The target is a HicB family antitoxin from a type II toxin-antitoxin system, and the binder is an antibody Fv.

Target sequence: MKFTIIIEEGEDGYLLSEVVELSGCRSQAKSYEELIRRTRKAILVYLEAEKPQRLTRFVGIRQIDVEA

Starting design: VH: EVQLVESGGGLVQPGGSLRLSCAASGFTISSYEMNWVRQAPGKGLEWVGFIYYFASKVTTEYSTSVKGRFTISRDNSKNTLYLQMNSLRAEDTAVYYCARAAKYPSPDFWGQGTLVTVSS VL: DIQMTQSPSSLSASVGDRVTITCRASSSVAQVHWYQQKPGKAPKLLIYDTDKLESGVPSRFSGSGSGTDYTLTISSLQPEDFATYYCQQYLFNQFTFGQGTKLEIK

Modelled complex:
Amino acid sequence: MKFTIIIEEGEDGYLLSEVVELSGCRSQAKSYEELIRRTRKAILVYLEAEKPQRLTRFVGIRQIDVEA
Amino acid sequence: EVQLVESGGGLVQPGGSLRLSCAASGFTISSYEMNWVRQAPGKGLEWVGFIYYFASKVTTEYSTSVKGRFTISRDNSKNTLYLQMNSLRAEDTAVYYCARAAKYPSPDFWGQGTLVTVSS
Amino acid sequence: DIQMTQSPSSLSASVGDRVTITCRASSSVAQVHWYQQKPGKAPKLLIYDTDKLESGVPSRFSGSGSGTDYTLTISSLQPEDFATYYCQQYLFNQFTFGQGTKLEIK
Repeated sequence: MKFTIIIEEGEDGYLLSEVVELSGCRSQAKSYEELIRRTRKAILVYLEAEKPQRLTRFVGIRQIDVEA
Repeated sequence: EVQLVESGGGLVQPGGSLRLSCAASGFTISSYEMNWVRQAPGKGLEWVGFIYYFASKVTTEYSTSVKGRFTISRDNSKNTLYLQMNSLRAEDTAVYYCARAAKYPSPDFWGQGTLVTVSS
Repeated sequence: DIQMTQSPSSLSASVGDRVTITCRASSSVAQVHWYQQKPGKAPKLLIYDTDKLESGVPSRFSGSGSGTDYTLTISSLQPEDFATYYCQQYLFNQFTFGQGTKLEIK
């Protein structure tokens, strides 16, 4: 089962994640490896309580440039 | 040095409103999840709610005991967190703490609290 | 909603004792965090992510557990450990604290 994770770097240089398919499934860590470990652990616990519903097919996330 | 200073507590009648402030220094509040946690006299800790910014979105969530009555906001220019409390009840009587969460999901720095008393 | 139930609600122990406090979740949780609160003071984080010691916390404190059952252990109780201890979890955008365990030093 695949999950979509958005990752951002905070002002203090730590990494933040949120799992798109699981509302409120967030993690923080100082390294990418630790972040993925914590995120995977959190996902597994969320799945024990509730399975996500997907009403549409995931095709990707993209960044695009817009001159403004 | 990291500091969180709560203010705005006091005596209020049931059904009344009160706004608490939490002034932060030594860090930028918009970079962290900020929480309100309360403690009724002689009782345990109860989470009230949080606010955080991620993926260009501000998110707030509340405990079921206060949802619909309390609103968390912040003023980034003043580095200040707020708790607007409406329709206050006697069971809302507590010391209210603001807390920063730098280690998910665990508030790691707490203010000293401000007392709210709801009574006739 | 996930409830966190601590045991015992209170205990007395002597300096040098090994003390264990438990926290049980009503359903499985990802991790548990532990806080110490001394009278008249704000809570202080001791253990995060179940078993990781917060900076500046003495090594006599340790945490363990998984699923629904978690423990905080003080290996050799010191006079400054008089406090109330809380466990806490986060799931589904909700933070839940245990009811607390009051530790009294004889």

Every structure here is a model, and every effect on binding is a prediction from assessing the modelled interface, not a measurement. Binder residues are marked HC (heavy chain) or LC (light chain) and numbered sequentially along each chain. Unmarked residues belong to the target.

In the starting design, the heavy chain lies across the target's strands. HC Phe54 covers Ile6, Glu8, Leu16, Ser17 and Glu18, while HC Tyr52 hydrogen-bonds to Glu18. Nearby, Arg26 forms a salt bridge with HC Glu33 and is surrounded by aromatic rings, including LC Tyr90. The light chain also meets a helix, with LC Leu91 against Val45 and Tyr46. Each step edits the running best, initially this design.

What happens when CDR-L3 changes LC leucine 91 to isoleucine?

Result: The edit is predicted to be tolerated, without a gain. Both isomers rest against Val45 and Tyr46, so this hydrophobic patch seems indifferent to where the side chain branches. Leucine stays.

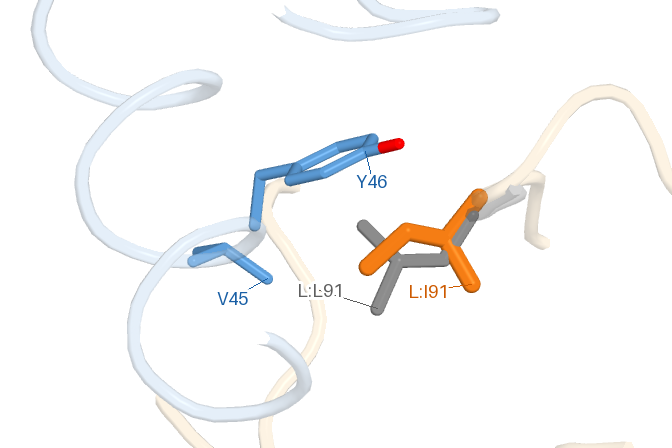
LC leucine 91 to isoleucine beside Val45 and Tyr46, with the old side chain gray, the new one orange and target residues blue. Throughout, dashed lines are the polar contacts of just the one model drawn; the discussion ignores those that don't recur across predictions.

How does HC tyrosine 104 to methionine fare in CDR-H3?

Result: Predicted binding is about the same. The tyrosine lies against Arg26, whereas methionine touches Gln28 and bonds to it through its own backbone. The exchange looks even, and tyrosine remains.

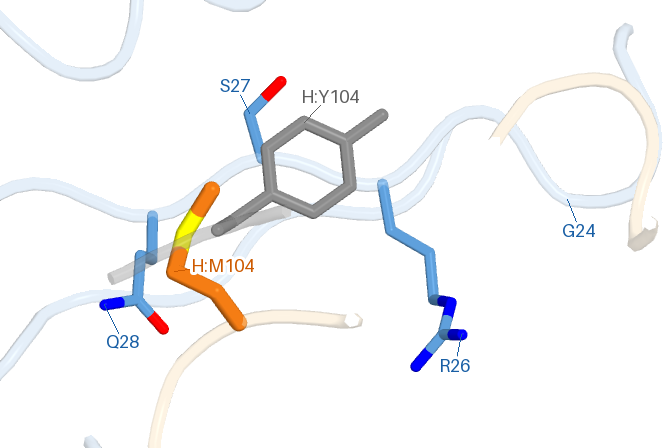
HC tyrosine 104 to methionine near Arg26 and Gln28.

What does HC phenylalanine 54 to arginine do in CDR-H2?

Result: It is predicted to weaken binding. The ring spans the strand surface from Ile6 to Glu18, while arginine keeps contact with Leu16 and bonds to the Ser17 backbone. It forms no salt bridge with the nearby glutamates, and the lost coverage probably explains the cost. The edit is dropped.

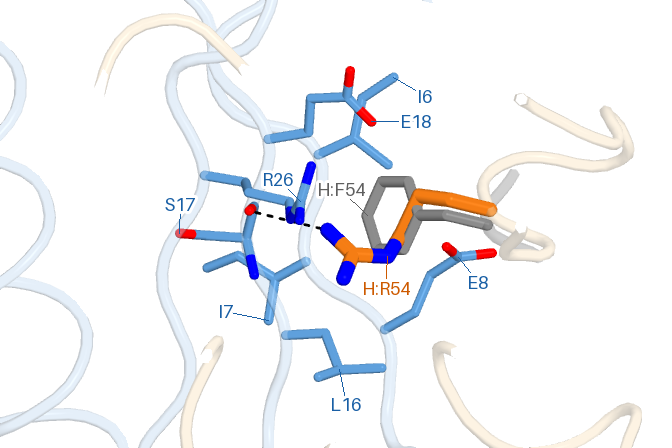
HC phenylalanine 54 to arginine among Ile6, Glu8, Leu16, Ser17 and Glu18.

What about HC threonine 28 to isoleucine with LC glutamine 31 to arginine?

Result: The pair is computed to be neutral. In CDR-H1, either residue only grazes Glu11. In CDR-L1, arginine replaces a faint contact with Lys41 by a hydrogen bond to the Arg38 backbone, though positive charge beside these basic residues may offset that. Neither is kept.

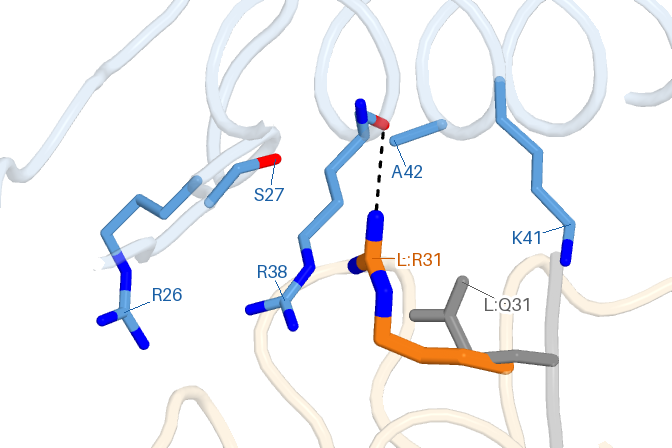
LC glutamine 31 to arginine near Arg38, Lys41 and Ala42.

How do HC glutamate 33 to tyrosine, HC tyrosine 52 to tryptophan and HC tyrosine 104 to leucine work together?

Result: They are predicted to destabilize the complex and are discarded. All of the original residues contact Arg26, and the edits remove its salt-bridge partner and the hydroxyl that can bond to Glu18. The model finds no reliable placement, so the new contacts are unknown and no single edit can be blamed.

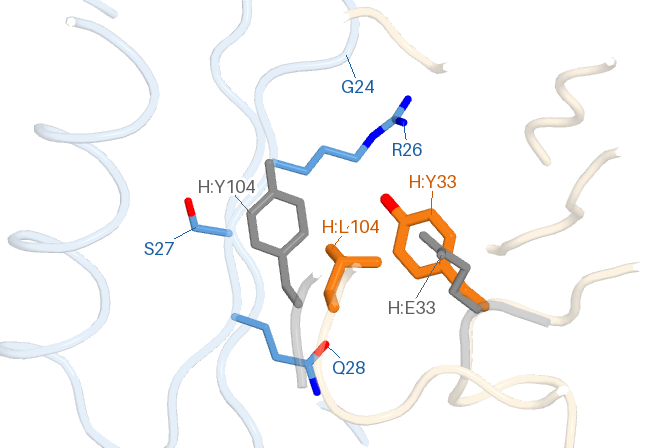
HC tyrosine 104 to leucine and HC glutamate 33 to tyrosine around Arg26 and Gln28.

What follows from HC phenylalanine 54 to tyrosine plus LC phenylalanine 92 to isoleucine?

Result: This combination is expected to hurt. It alters both the ring on the strands and the CDR-L3 ring against Tyr46 and Ala49. The binding arrangement becomes uncertain, so contacts cannot explain the loss. The running best is unchanged.

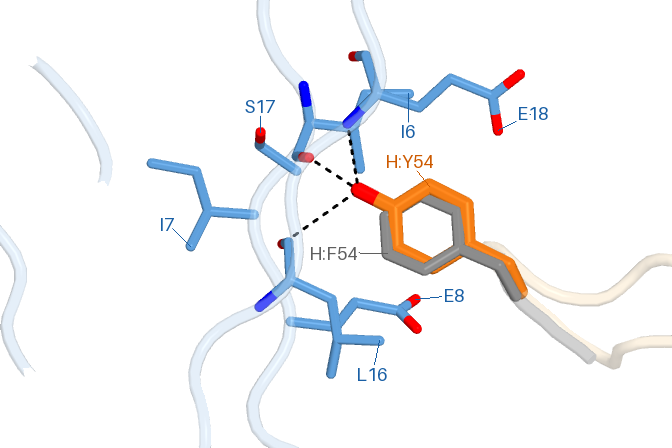
HC phenylalanine 54 to tyrosine beside Ile6, Glu8, Leu16 and Glu18.

What is the effect of LC alanine 30 to valine in CDR-L1?

Result: The edit is predicted to strengthen binding and enters the running best. Valine preserves alanine's backbone hydrogen bond to Lys41 and adds side-chain contact with Lys41, Ala42 and Val45. Its extra methyl groups appear to fill free space against the helix.

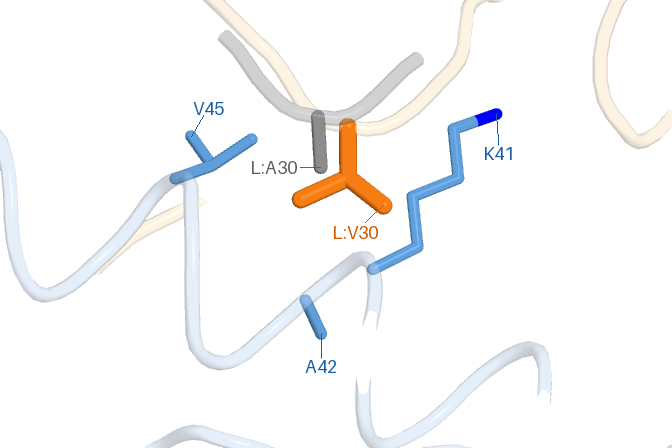
LC alanine 30 to valine next to Lys41, Ala42 and Val45.

What comes of HC threonine 28 to asparagine, LC tyrosine 90 to phenylalanine and LC phenylalanine 92 to isoleucine?

Result: The set is computed to be unfavorable and is left behind. Without the hydroxyl, LC Phe90 still touches Arg26 but loses the hydrogen bonds to it and to the Gly24 backbone. LC Ile92 still meets Tyr46 but gives up a backbone bond and contact with Ala49 and Glu50. HC Asn28 loses only a glancing contact with Glu11, so the light-chain edits are the likelier cause.

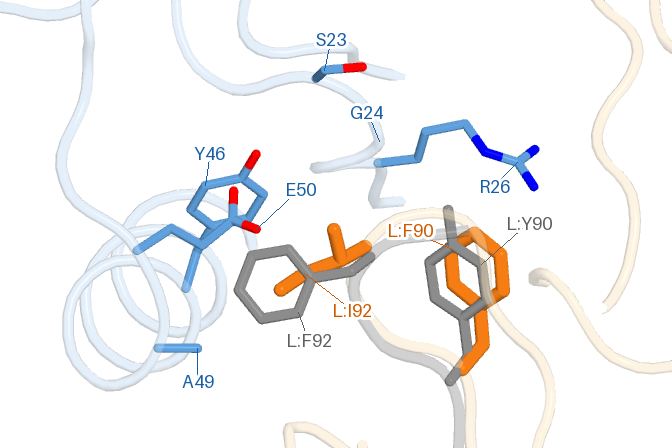
LC phenylalanine 92 to isoleucine and LC tyrosine 90 to phenylalanine near Gly24, Arg26, Tyr46 and Ala49.

How does the design respond to HC tyrosine 52 to asparagine, HC phenylalanine 54 to leucine and LC glutamine 31 to asparagine?

Result: This step is predicted to be severely damaging, and no dependable model of the complex emerges. LC Gln31 has no stable contact to lose, which points to the removal of both CDR-H2 rings from the strands, though the edits are not separated. None is retained.

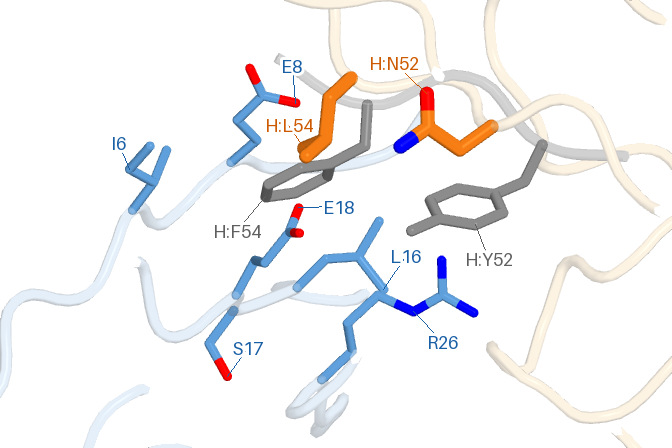
HC phenylalanine 54 to leucine and HC tyrosine 52 to asparagine by Leu16, Glu18 and Arg26.

What if HC tyrosine 32 to proline is paired with LC valine 29 to arginine?

Result: Binding is predicted to weaken, so both are dropped. Proline forfeits the CDR-H1 hydrogen bond to Asp12. Arginine reaches Leu44 and Val45, where valine only brushes Val45, but neighboring LC Val30 loses its hold on Lys41 and HC Tyr52 fits less closely against Glu18. The disturbance seems to spread beyond the edited sites.

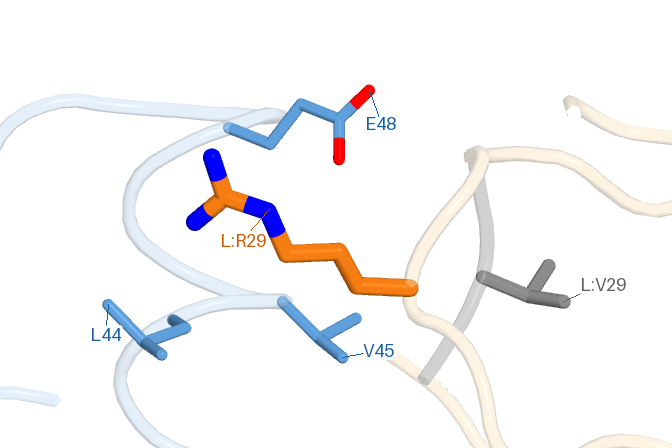
LC valine 29 to arginine near Leu44, Val45 and Glu48, with the old binder laid onto the new pose.

Where does HC alanine 102 to isoleucine lead in CDR-H3?

Result: It is predicted to be advantageous and is carried forward. Alanine makes a backbone hydrogen bond to Gln28, while isoleucine instead leans on Asp12 in a target loop. Burying more surface may outweigh the lost bond, though these contacts alone do not settle it.

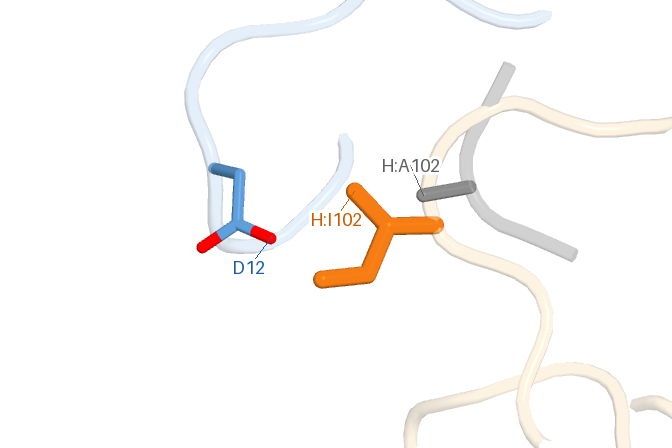
HC alanine 102 to isoleucine beside Asp12.

What happens with HC proline 105 to leucine and LC phenylalanine 95 to tyrosine?

Result: Together they are predicted to stabilize the complex, and both join the running best. Proline hardly reaches Gln28, but leucine sits against Arg26 and Gln28 and bonds to Gln28 through its backbone, which unlike proline's can donate a hydrogen bond. Next door, HC Tyr104 gains contact with Tyr14 and Ala29 and a hydrogen bond to Glu34. LC Tyr95 adds only a light touch on Arg26, so a resettled CDR-H3 is the plausible, though unisolated, cause.

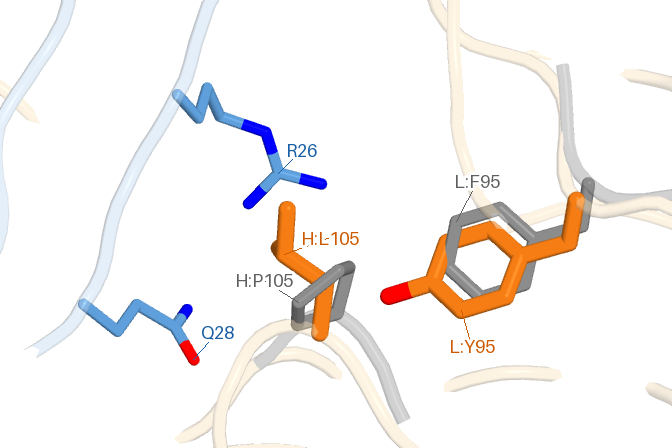
HC proline 105 to leucine and LC phenylalanine 95 to tyrosine near Arg26 and Gln28.

What does LC serine 28 to glutamine do in CDR-L1?

Result: Little changes in predicted binding. Serine's hydrogen bond to Glu48 gives way to glutamine lying along Val45 and Glu48, apparently a fair trade. Serine stays.

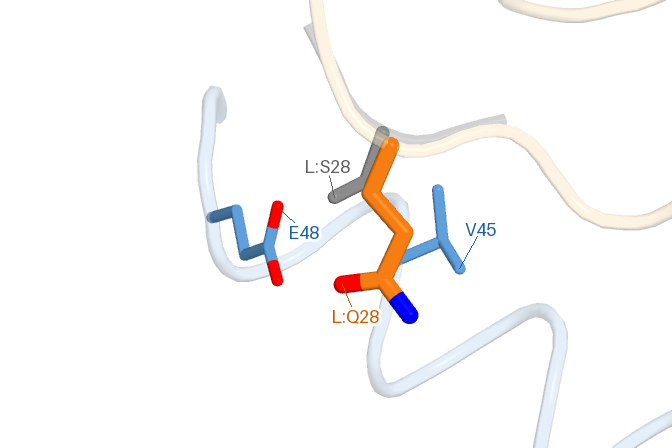
LC serine 28 to glutamine beside Val45 and Glu48.

How do HC proline 107 to phenylalanine, LC phenylalanine 92 to glycine and LC glutamine 94 to arginine fare as a group?

Result: They are computed to be favorable and are all adopted. The contacts do not readily explain why. Glycine surrenders the ring's contact with Tyr46 and Ala49 and the backbone bond to Tyr46, and the other edited positions have no lasting target contact before or after. HC Ser31 also loses its bond to Glu11, and HC Asp108 nears the like-charged Asp12. LC Asn93 does settle against Gly24, so glycine may let CDR-L3 fit differently.

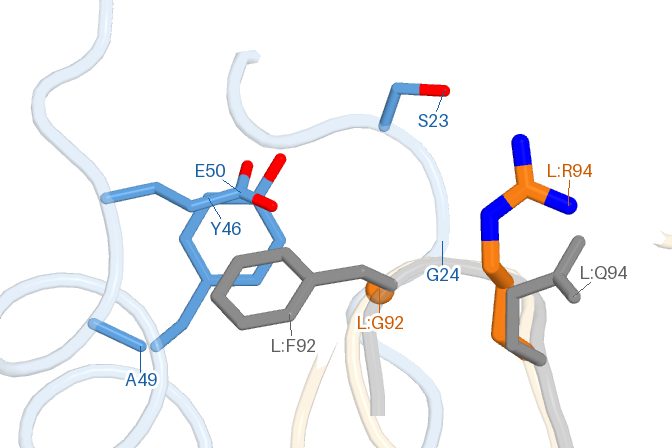
LC phenylalanine 92 to glycine and LC glutamine 94 to arginine near Ser23, Gly24 and Tyr46.

What about HC serine 31 to tyrosine, LC glycine 92 to aspartate and LC tyrosine 95 to leucine?

Result: These edits are expected to hurt and are set aside. HC Tyr31 touches Glu11 just as serine does, and LC Leu95 loses the slight contact with Arg26. Aspartate bonds to Tyr46 but brings negative charge close to Glu50, while LC Tyr90 lets go of Gly24. Repulsion and a displaced CDR-L3 could both contribute.

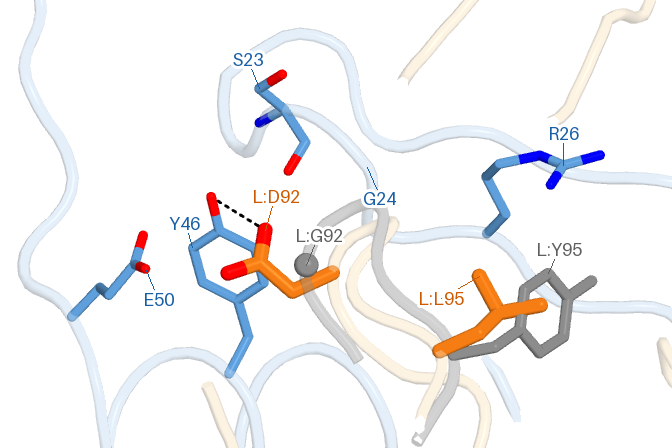
LC glycine 92 to aspartate and LC tyrosine 95 to leucine near Gly24, Arg26, Tyr46 and Glu50.

What is the effect of HC tyrosine 32 to phenylalanine?

Result: The swap is predicted to be tolerated. The ring stays against Glu11 but loses Asp12, hydrogen bond included, suggesting that this exposed-loop contact adds little. With nothing gained, tyrosine remains.

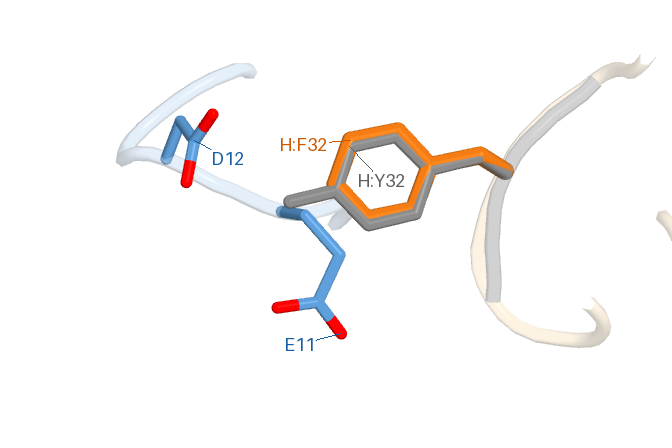
HC tyrosine 32 to phenylalanine beside Glu11 and Asp12.

What follows from HC arginine 100 to isoleucine with LC tyrosine 90 to asparagine?

Result: The pair is predicted to destabilize the complex and is not kept. Isoleucine ends a CDR-H3 salt bridge to Asp12, and asparagine abandons the tyrosine's contacts with Gly24 and Arg26. HC Tyr32 and HC Ile102 lose contacts too. New bonds from LC Gly92 and LC Asn93 to the Gly24 backbone apparently cannot compensate.

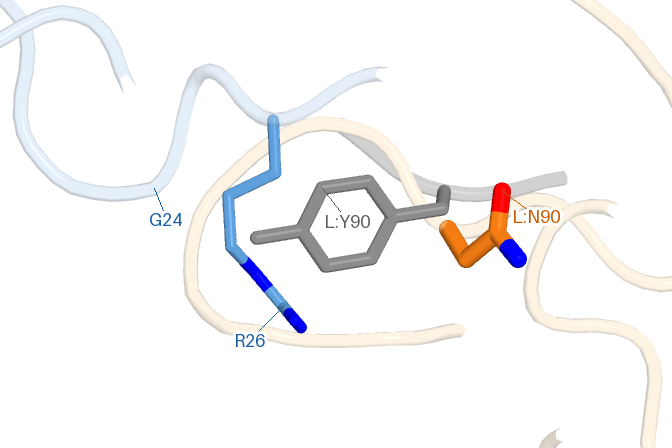
LC tyrosine 90 to asparagine next to Gly24 and Arg26.

How does HC lysine 103 to valine play out in CDR-H3?

Result: It is predicted to be damaging, and lysine stays. Both residues touch Tyr14, but with valine, HC Arg100 loses its salt bridge to Asp12 and HC Tyr32 leaves Glu11 and Asp12, although HC Ser31 regains its bond to Glu11. The branched side chain may shift the loop and its neighbors.

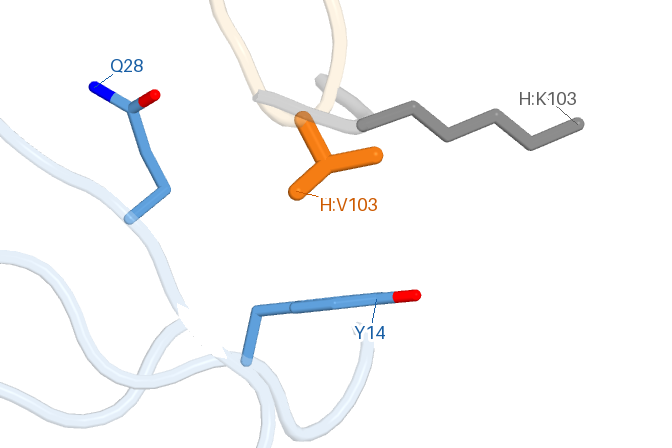
HC lysine 103 to valine near Tyr14 and Gln28.

The overall best design carries HC Ile102, Leu105 and Phe107 with LC Val30, Gly92, Arg94 and Tyr95. It is predicted to bind far more strongly than the starting design, and its interface is modelled with confidence.

Final design: VH: EVQLVESGGGLVQPGGSLRLSCAASGFTISSYEMNWVRQAPGKGLEWVGFIYYFASKVTTEYSTSVKGRFTISRDNSKNTLYLQMNSLRAEDTAVYYCARAIKYLSFDFWGQGTLVTVSS VL: DIQMTQSPSSLSASVGDRVTITCRASSSVVQVHWYQQKPGKAPKLLIYDTDKLESGVPSRFSGSGSGTDYTLTISSLQPEDFATYYCQQYLGNRYTFGQGTKLEIK

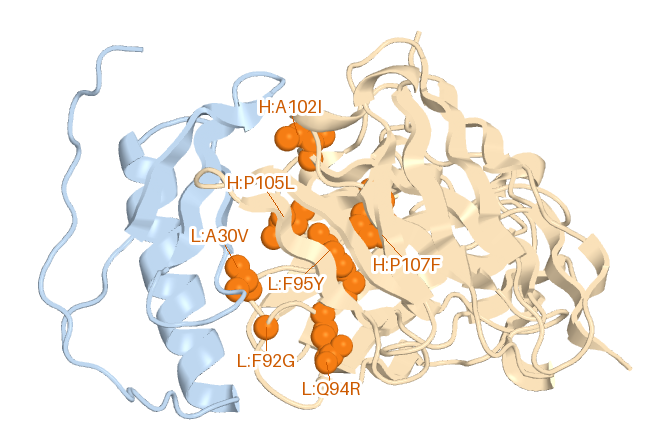
The whole final complex, with the target pale blue, the binder pale orange and side chains that differ from the start as orange spheres.

On this target, the predictions favor aromatic coverage of the strands, with phenylalanine at HC 54 over Ile6 and Leu16 and tyrosine at HC 52 beside Glu18. Arg26 is well served by an acidic partner at HC 33 and a hydrogen-bonding tyrosine at LC 90, although these, like HC 52, were only edited in combination. The helix around Val45 suits compact hydrophobic side chains: valine at LC 30 and leucine or isoleucine at LC 91. In CDR-H3, the favored arrangement has HC Arg100 paired with Asp12, HC Ile102, Lys103 and Tyr104 around Tyr14, and HC Leu105 against Gln28.

The predictions argue against arginine at HC 54, valine at HC 103 and stripping the rings from CDR-H2. More tentatively, they disfavor negative charge at LC 92 near Glu50, a position where the best design has only glycine.